The target is a bacterial AMP-binding protein, possibly a single domain of it.

Target sequence: TEVDYPKEKTIVDLFLEQVSKTPEAIAVVFEGEELSYKELDNRSNQLGHYLQDQGVEPDDLVGICLDRSLEMLIGILGILKSGGAYVPIDPEYPKDRIDYMLDDAGIRLVLSIETSVDVIANREDLS

Starting nanobody, numbered sequentially along the chain: QVQLQESGGGLVQAGGSLRLSCAASGTDISTVGMGWYRQAPGKQREWVAGINTKGSTKYADFVKGRFTISRDNAKNTVFLQMNSLKPEDTAVYYCNRQVIDISGGLGPWGKGTQVTVSS

Folding the sequences together gives this model.
């Protein structure tokens, strides 16, 4: 029987190799804002630990409902570092579609940048 | 706006039980995951339990089978049944939606409900 061990590096493994090689290099540029590999690593590590503290276990699905942004990349890396798998959700989708996707996948946790703002509540109220 | 109202706390002897309730308004909890948190004096707020939209549950390791999270979507309410309570469970308990702000944690908090477990 074949042994079921992956031989390939994960996206996180490749990212960490680059952090080690060029920590001060710019990893991402978006709309005039920049993050170095070190900065992206630090912020995604913090998020990953926080998600584990919220009960994320290996292969758990975590929704990510963000526009394309530096925060989206931090979110994706944070989810992967937690051991979870991300499920992208377009914030521009109608509320009913977002609700369906969350329910269908059985998602408990969703990352967003507007949890303290009524935008999410307003979208829920509109339905 | 989202409002969360926790209730059901109180003073109980070790080994006792309490049932906490969390009534939500301004949001439909049937479409999001919900969780319970607690904060003891001098400590940071910590996650206790969570429940997804399909009813699947997860618990912090310290729960060790003593607590049960549940939801009643028709009443827009989440519950935490706490059994075999210990003095270290003494804290203010809060509920919240499992929608995490990537830069600042969870959204608005309710006042919480105090649970005090005497030895």
């Amino acid at each position: 029987t074949e042994v079921d061990y992956p031989k390939e590096k994960t996206i996180v493994d490749l990212f960490l190799e680059q952090v080690s090689k060029t920590p001060e290099a710019i990893a991402v540029v978006f709309e005039g804002e920049e993050l170095s590999y070190k900065e992206l690593d630090n912020r995604s590590n913090q998020l990953g630990h926080y998600l584990q503290d919220q009960g994320v276990e290996p292969d758990d699905l975590v929704g990510i409902c963000l526009d394309r942004s530096l925060e989206m990349l931090i979110g994706i890396l944070g989810i992967l570092k937690s051991g979870g798998a991300y499920v992208p959700i377009d914030p521009e989708y109608p509320k009913d579609r977002i609700d369906y996707m969350l329910d269908d996948a059985g998602i408990r946790l969703v990352l967003s940048i507007e949890t303290s703002v009524d935008v999410i509540a307003n979208r829920e109220d509109l339905s | 706006q989202v409002q969360l109202q926790e209730s059901g706390g109180g003073l109980v002897q070790a080994g006792g039980s309490l049932r906490l309730s969390c009534a939500a308004s301004g949001t439909d909890i049937s479409t999001v995951g919900m969780g319970w948190y607690r904060q003891a004096p001098g400590k940071q707020r910590e996650w206790v339990a969570g429940i997804n939209t399909k009813g699947s549950t997860k618990y912090a390791d310290f729960v060790k089978g003593r607590f049960t999270i549940s939801r009643d979507n028709a009443k827009n309410t989440v519950f935490l049944q706490m059994n075999s309570l210990k003095p270290e469970d003494t804290a203010v308990y809060y509920c919240n939606r499992q929608v995490i702000d990537i830069s600042g944690g969870l959204g608005p908090w309710g006042k919480g409900t105090q649970v005090t477990v005497s030895s």

Every structure and effect described here was predicted by computation rather than measured.

The first step was I102L, in the nanobody's CDR3. Ile102 lay against the target's Leu47, Glu71, Ile74 and Gly75, and shared a backbone hydrogen bond with Ser112. Predicted binding was essentially unchanged. Leucine kept Leu47, Glu71 and the backbone bond but lost the other two contacts, while binder Asp28 and Asp101 gained hydrogen bonds. The site apparently accepted either hydrophobic isomer. The starting design remained the template, the sequence on which each next step was built.

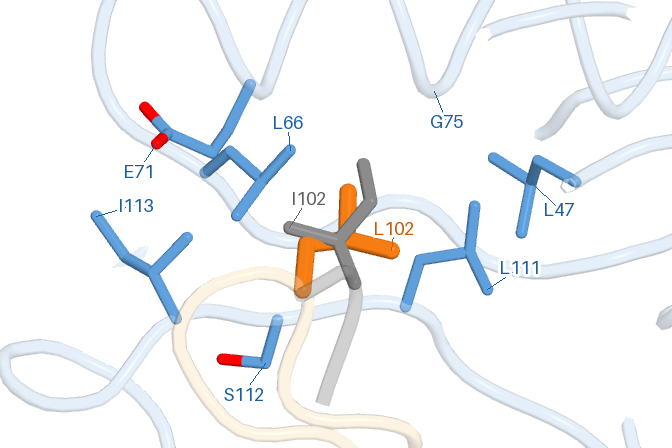
I102L is shown with the old side chain in gray, the new one in orange, and target residues, including Leu47, Glu71 and Leu111, in blue. The close-ups each come from a single predicted structure, whose polar contacts are dashed; the text follows the consensus of the predictions, so the two can differ.

The second step, I51P, replaced a CDR2 isoleucine that only grazed target Arg108. This too left predicted binding about level. Proline made no lasting contact, and the nanobody shifted, gaining framework contacts with target Tyr50 and Asp53 while losing those of its Trp47 and a salt bridge to target Asp60. Gains and losses may have cancelled, and the template stayed the same.

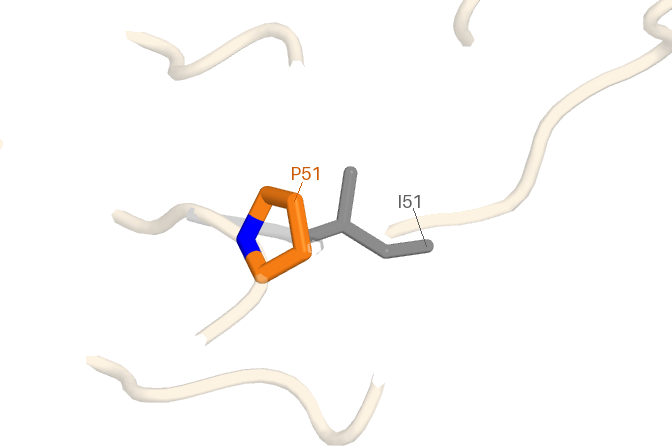
I51P is shown with the old binder laid onto the new pose and no target residue close enough to draw.

Next came I51D/I102L, altering both the residue beside target Arg108 and the one resting on Leu47, Glu71, Ile74 and Gly75. The pair was predicted to strengthen binding and became the template. In a shifted pose, Leu102 met Leu47, Glu71 and Leu111, Asp51 still only brushed Arg108, and binder Tyr37 lost its hydrogen bond to target Gln54. Since I102L alone had been neutral, the gain probably needed Asp51, by itself or with the leucine, but the contacts did not explain it.

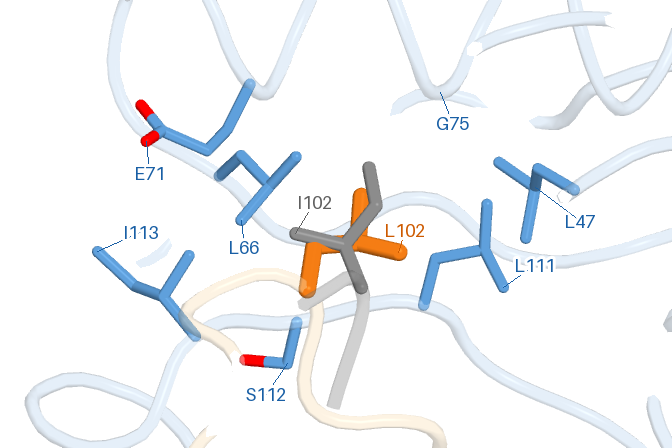
I102L is shown among target residues including Leu47, Glu71 and Leu111.

The fourth step was D28L/G50N. Asp28, in CDR1, formed a salt bridge with target Arg123, and Gly50, in CDR2, lay at the edge of Arg108. Binding was predicted to weaken, so the template was kept. Leu28 rested on Arg123 without pairing with its charge. Asn50 hydrogen-bonded to Arg108 and the Gln54 backbone, but binder Gln98 lost its own bond to Arg108, and binder Thr53 and Lys54 lost theirs to target Asp103. The new bonds may have displaced more useful ones, although neither replacement was tested alone.

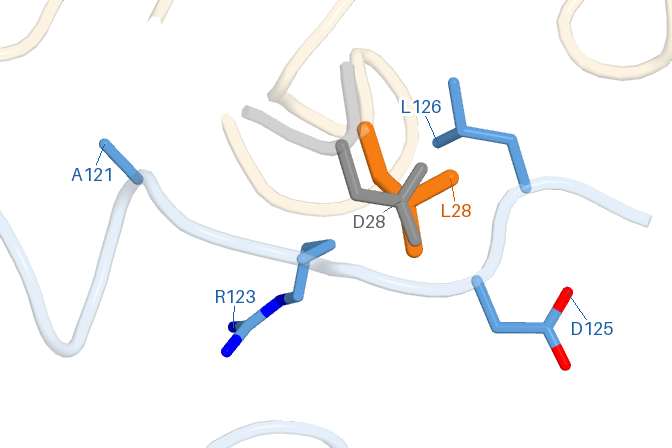
D28L is shown near target Ala121, Arg123, Asp125 and Leu126.

L102N then put an amide in place of the CDR3 leucine that contacted target Leu47, Glu71 and Leu111. The model predicted much weaker binding, and the leucine was retained. The nanobody moved, leaving Asn102 with only a glancing contact to target Ser116 and no backbone bond to Ser112. Asparagine is close to leucine in size but is costly to bury without hydrogen-bond partners, so this largely nonpolar site probably required a hydrophobic side chain.

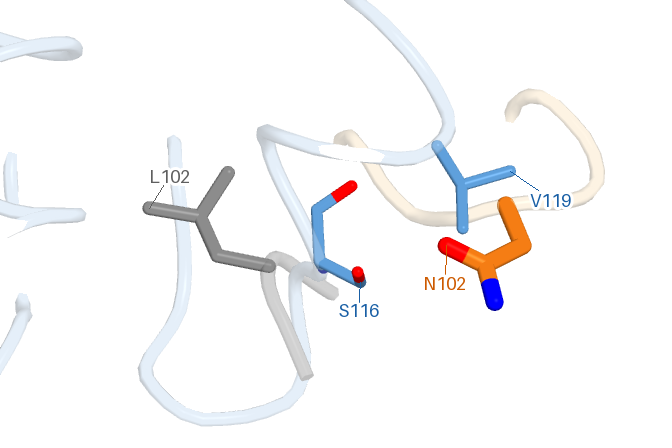
L102N is shown near target Ser116 and Val119, with the old binder laid onto the new pose.

The sixth step, I100P/S103G, changed two CDR3 residues. Ile100 sat against target Tyr50, Leu109 and Leu111 and paired its backbone with Val110 and Ser112, while Ser103 touched Ile113. Predicted binding fell sharply, and the pair was discarded. The variant could not be placed reliably on the target. Proline lacks the amide hydrogen used in strand pairing and glycine makes a loop more flexible, so either could have contributed.

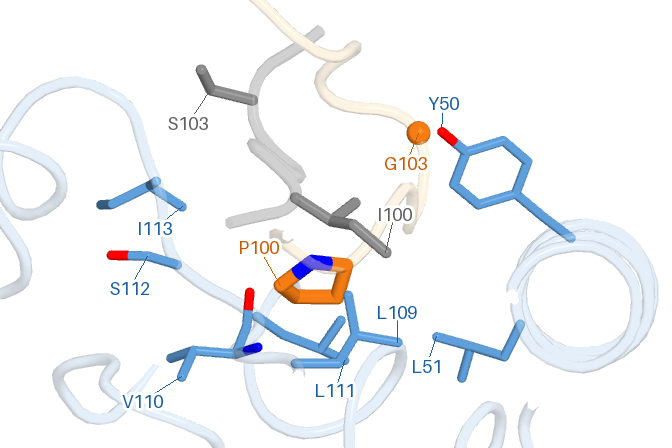
I100P/S103G is shown laid onto the earlier pose, near target residues including Tyr50, Leu109, Val110 and Leu111.

D28I again replaced the CDR1 aspartate that paired with target Arg123. It made no appreciable difference to predicted binding and was not carried forward. Ile28 gave up the salt bridge and merely skimmed target Leu126. The charge pair therefore seemed dispensable, which suggested that its loss alone did not account for the D28L/G50N result.

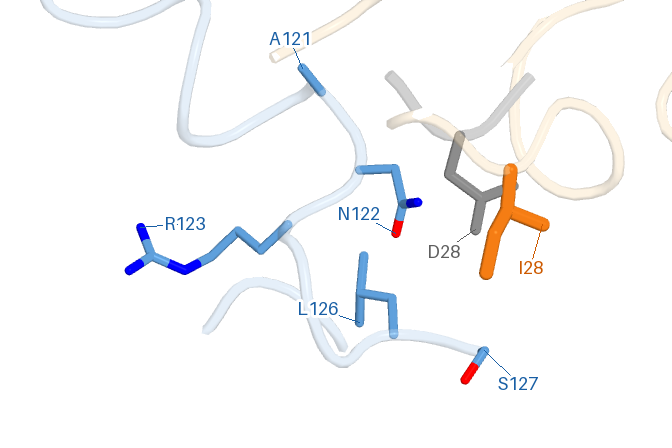
D28I is shown near target residues including Ala121, Arg123 and Leu126.

The eighth step, T27V, concerned the neighboring CDR1 threonine, which hydrogen-bonded to the backbone of target Ala121. Stronger binding was predicted, and Val27 entered the template. Valine has nearly the shape of threonine, with a methyl group in place of the hydroxyl. It settled against Ala121, and binder Arg97 gained a hydrogen bond to the Ile120 backbone. A nonpolar contact evidently suited this target loop better than the polar one had.

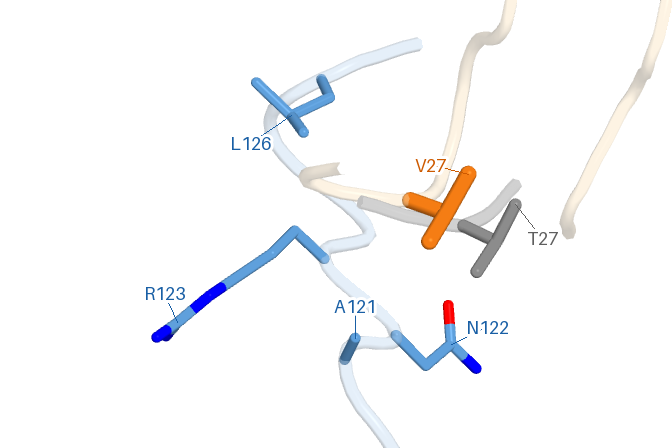
T27V is shown beside target Ala121, Asn122, Arg123 and Leu126.

Q98R followed, in CDR3. Gln98 hydrogen-bonded to target Arg108, lay along Arg108 and Leu109, and paired its backbone with Val110. The replacement was predicted to weaken binding greatly and was dropped. Arg98 formed a salt bridge with target Asp103 and bonded to the Ile107 and Arg108 backbone, but the nanobody shifted, and CDR1 lost contacts with target Ala121 and Asp99. Accommodating the longer side chain probably cost more elsewhere than the salt bridge returned.

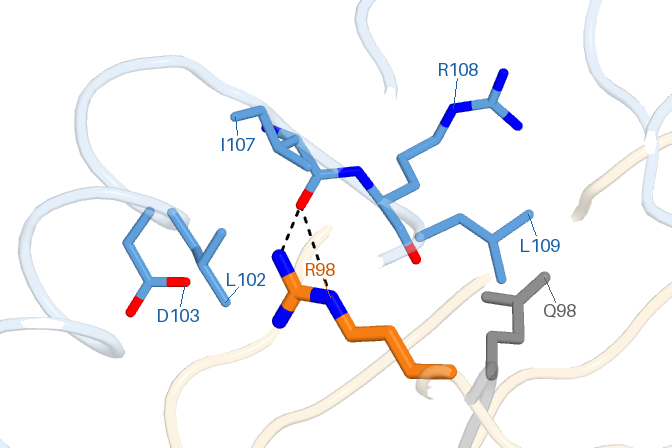
Q98R is shown near target residues including Asp103, Ile107, Arg108 and Leu109.

The tenth step was D51Y/L102V. Asp51 was in marginal contact with target Arg108, and Leu102 rested on Leu47, Glu71 and Leu111. A large loss of binding was predicted, and the template stood. Val102 kept those contacts and added Ile74, while Tyr51 remained peripheral. However, the pose changed, and binder Val27, Asp28 and Val32 all lost contact with target Ala121. That separation may have caused the loss, but it could not be assigned to either replacement.

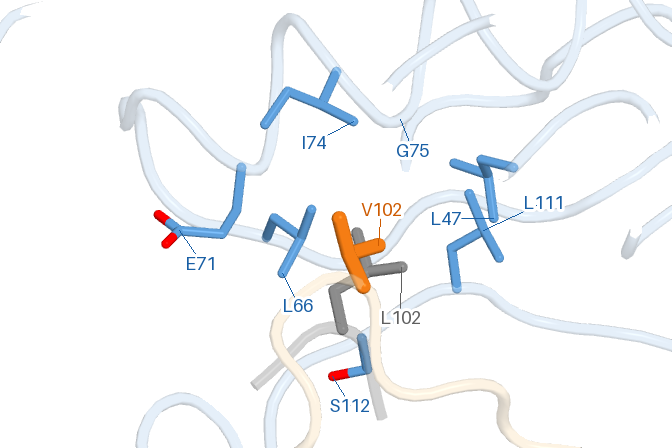
L102V is shown among target residues including Leu47, Glu71, Ile74 and Leu111.

D28T/T31W altered CDR1, where Asp28 touched target Arg123 and shared a backbone bond with Ala121, and Thr31 touched Asp99. Predicted binding held roughly steady, and neither replacement was adopted. Thr28 preserved the backbone bond, and Trp31 spread across target Asp99, Tyr100, Asp103 and Arg123. The broader contact brought no net benefit, perhaps because the ring covered charged groups that favor water.

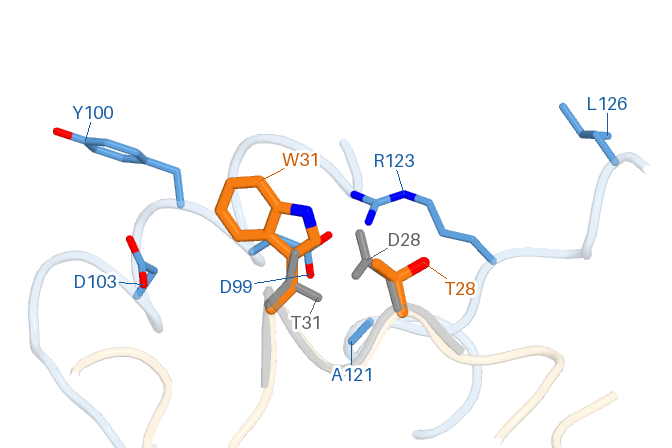
D28T/T31W is shown near target residues including Asp99, Tyr100, Asp103 and Arg123.

The twelfth step, Q98F, returned to the CDR3 glutamine that hydrogen-bonded to target Arg108 and lay along Leu109. Binding was predicted to become far weaker, so glutamine stayed. No dependable pose emerged. Phenylalanine is bulkier and its ring cannot supply the amide's hydrogen bond. Taken with Q98R, this suggested that the position had little room for larger side chains.

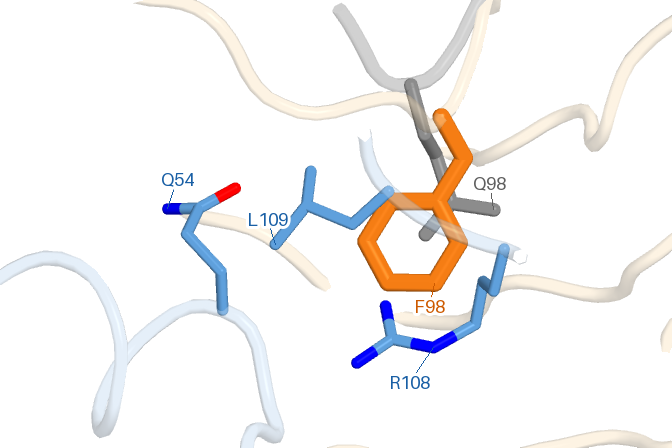
Q98F is shown laid onto the earlier pose, beside target Gln54, Arg108 and Leu109.

G50H/Q98Y placed rings at two binder positions facing target Arg108, which Gly50 had just reached and Gln98 had hydrogen-bonded. The pair sharply weakened predicted binding and was set aside. Again the model found no convincing arrangement. Crowding around Arg108 would fit the other results at position 98, although the share due to His50 was unknown.

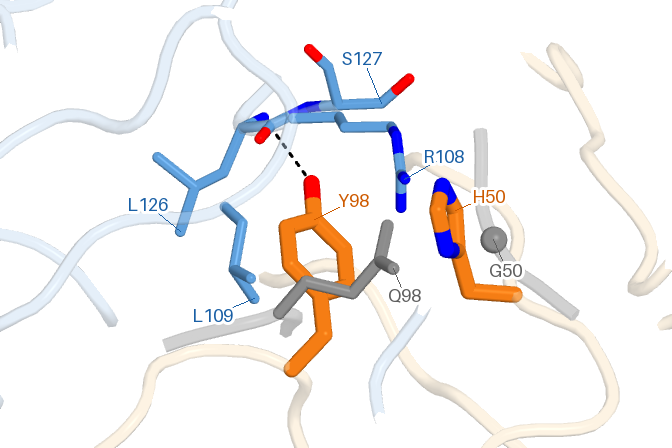
G50H/Q98Y is shown with target Arg108, Leu109, Leu126 and Ser127.

The fourteenth step, G105P, replaced a CDR3 glycine that had no consistent contact with the target. It was predicted to strengthen binding and joined the template. Pro105 itself only grazed target Tyr50. Elsewhere, binder Leu102 reached Ile74, Arg97 bonded to the Val117 backbone and Lys58 met Arg108, while Asp101 let go of Ile113 and Glu114. Proline restricts the backbone, so it may have helped by holding the loop in a favorable shape.

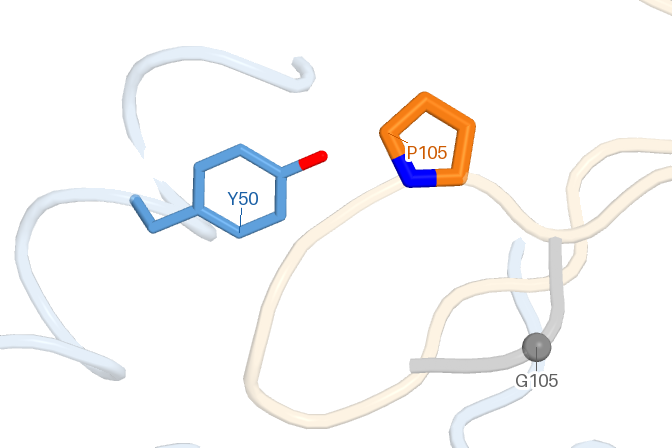
G105P is shown near target Tyr50, with the old binder laid onto the new pose.

D51P/L106Y came next. Binder Asp51 lay at the fringe of target Arg108, and Leu106, in CDR3, covered Ile113, Glu114 and Val117. The prediction was for much weaker binding, and the template was left intact. The nanobody took a different pose, with Tyr106 against target Gln46, Leu47 and Tyr50, and Pro51 still peripheral. Tyrosine may have been too large for the leucine's site, but the loss of Asp51 could also have mattered.

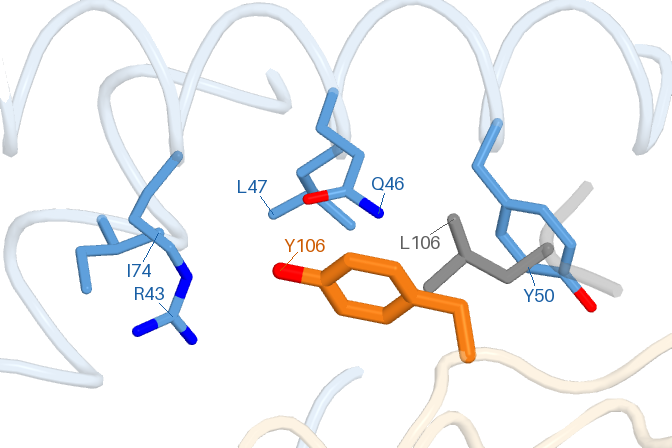
L106Y is shown near target residues including Gln46, Leu47 and Tyr50, with the old binder laid onto the new pose.

The sixteenth step, G26N, added a side chain to a CDR1 glycine whose backbone hydrogen-bonded to that of target Arg123. Predicted binding scarcely moved, and glycine was kept. Asn26 made the same bond and no additional contact, consistent with an interaction that depended only on the main chain.

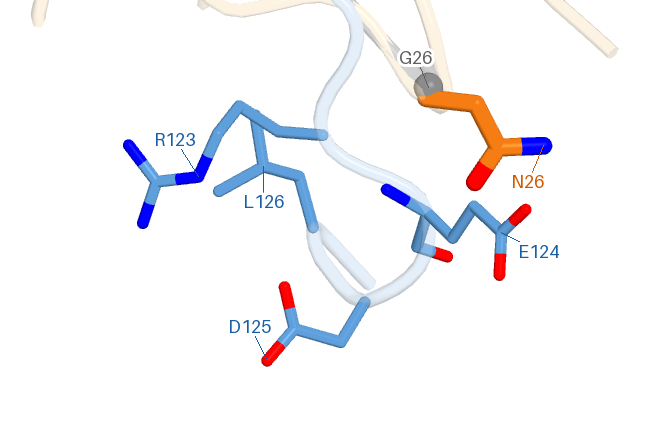
G26N is shown beside target Arg123, Glu124, Asp125 and Leu126.

The best design overall carried T27V/I51D/I102L/G105P and was predicted, with a confidently modelled interface, to bind much more strongly than the starting nanobody.

Final sequence: QVQLQESGGGLVQAGGSLRLSCAASGVDISTVGMGWYRQAPGKQREWVAGDNTKGSTKYADFVKGRFTISRDNAKNTVFLQMNSLKPEDTAVYYCNRQVIDLSGPLGPWGKGTQVTVSS

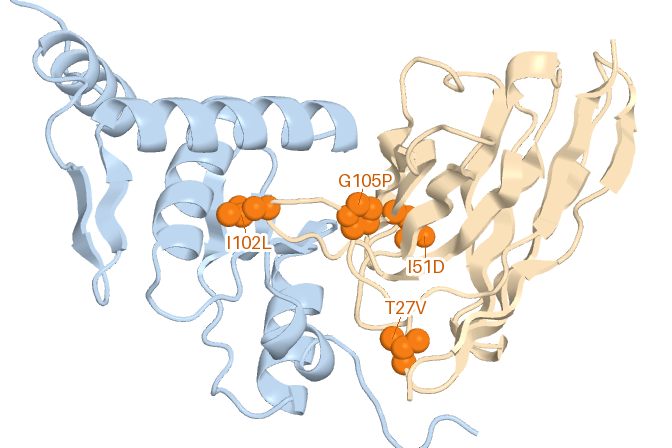
The final complex is shown with the target in pale blue, the binder in pale orange, and side chains that differ from the start as orange spheres.

The predictions favored a binder whose CDR3 paired its backbone with target Val110 and Ser112 and laid hydrophobic side chains on either side. Binder Ile100 and Leu102 covered the surface formed by target Leu47, Tyr50, Ile74, Leu109 and Leu111, while binder Val99 and Leu106 met Val117 and its neighbors. Position 102 accepted leucine or isoleucine, position 98 was best served by glutamine bonded to target Arg108, and proline was preferred to glycine at 105.

Around this core, the favored designs held CDR1 against target Ala121, with nonpolar valine at 27, whereas positions 26 and 28 tolerated other side chains. CDR2 supplied polar contacts, from Asn52, Thr53 and Lys54 to target Asp103 and Gly106, and from Lys58 to Glu57 and Asp60. They also kept aspartate at 51, though its role remained unclear.

The predictions argued against asparagine at 102 and arginine or aromatic rings at 98. Less certainly, because these came only in pairs, they also disfavored proline at 100, tyrosine at 106 and anything larger than glycine at 50. New contacts were of little value when they came at the expense of the CDR3 strand pairing or the hold of CDR1 on target Ala121.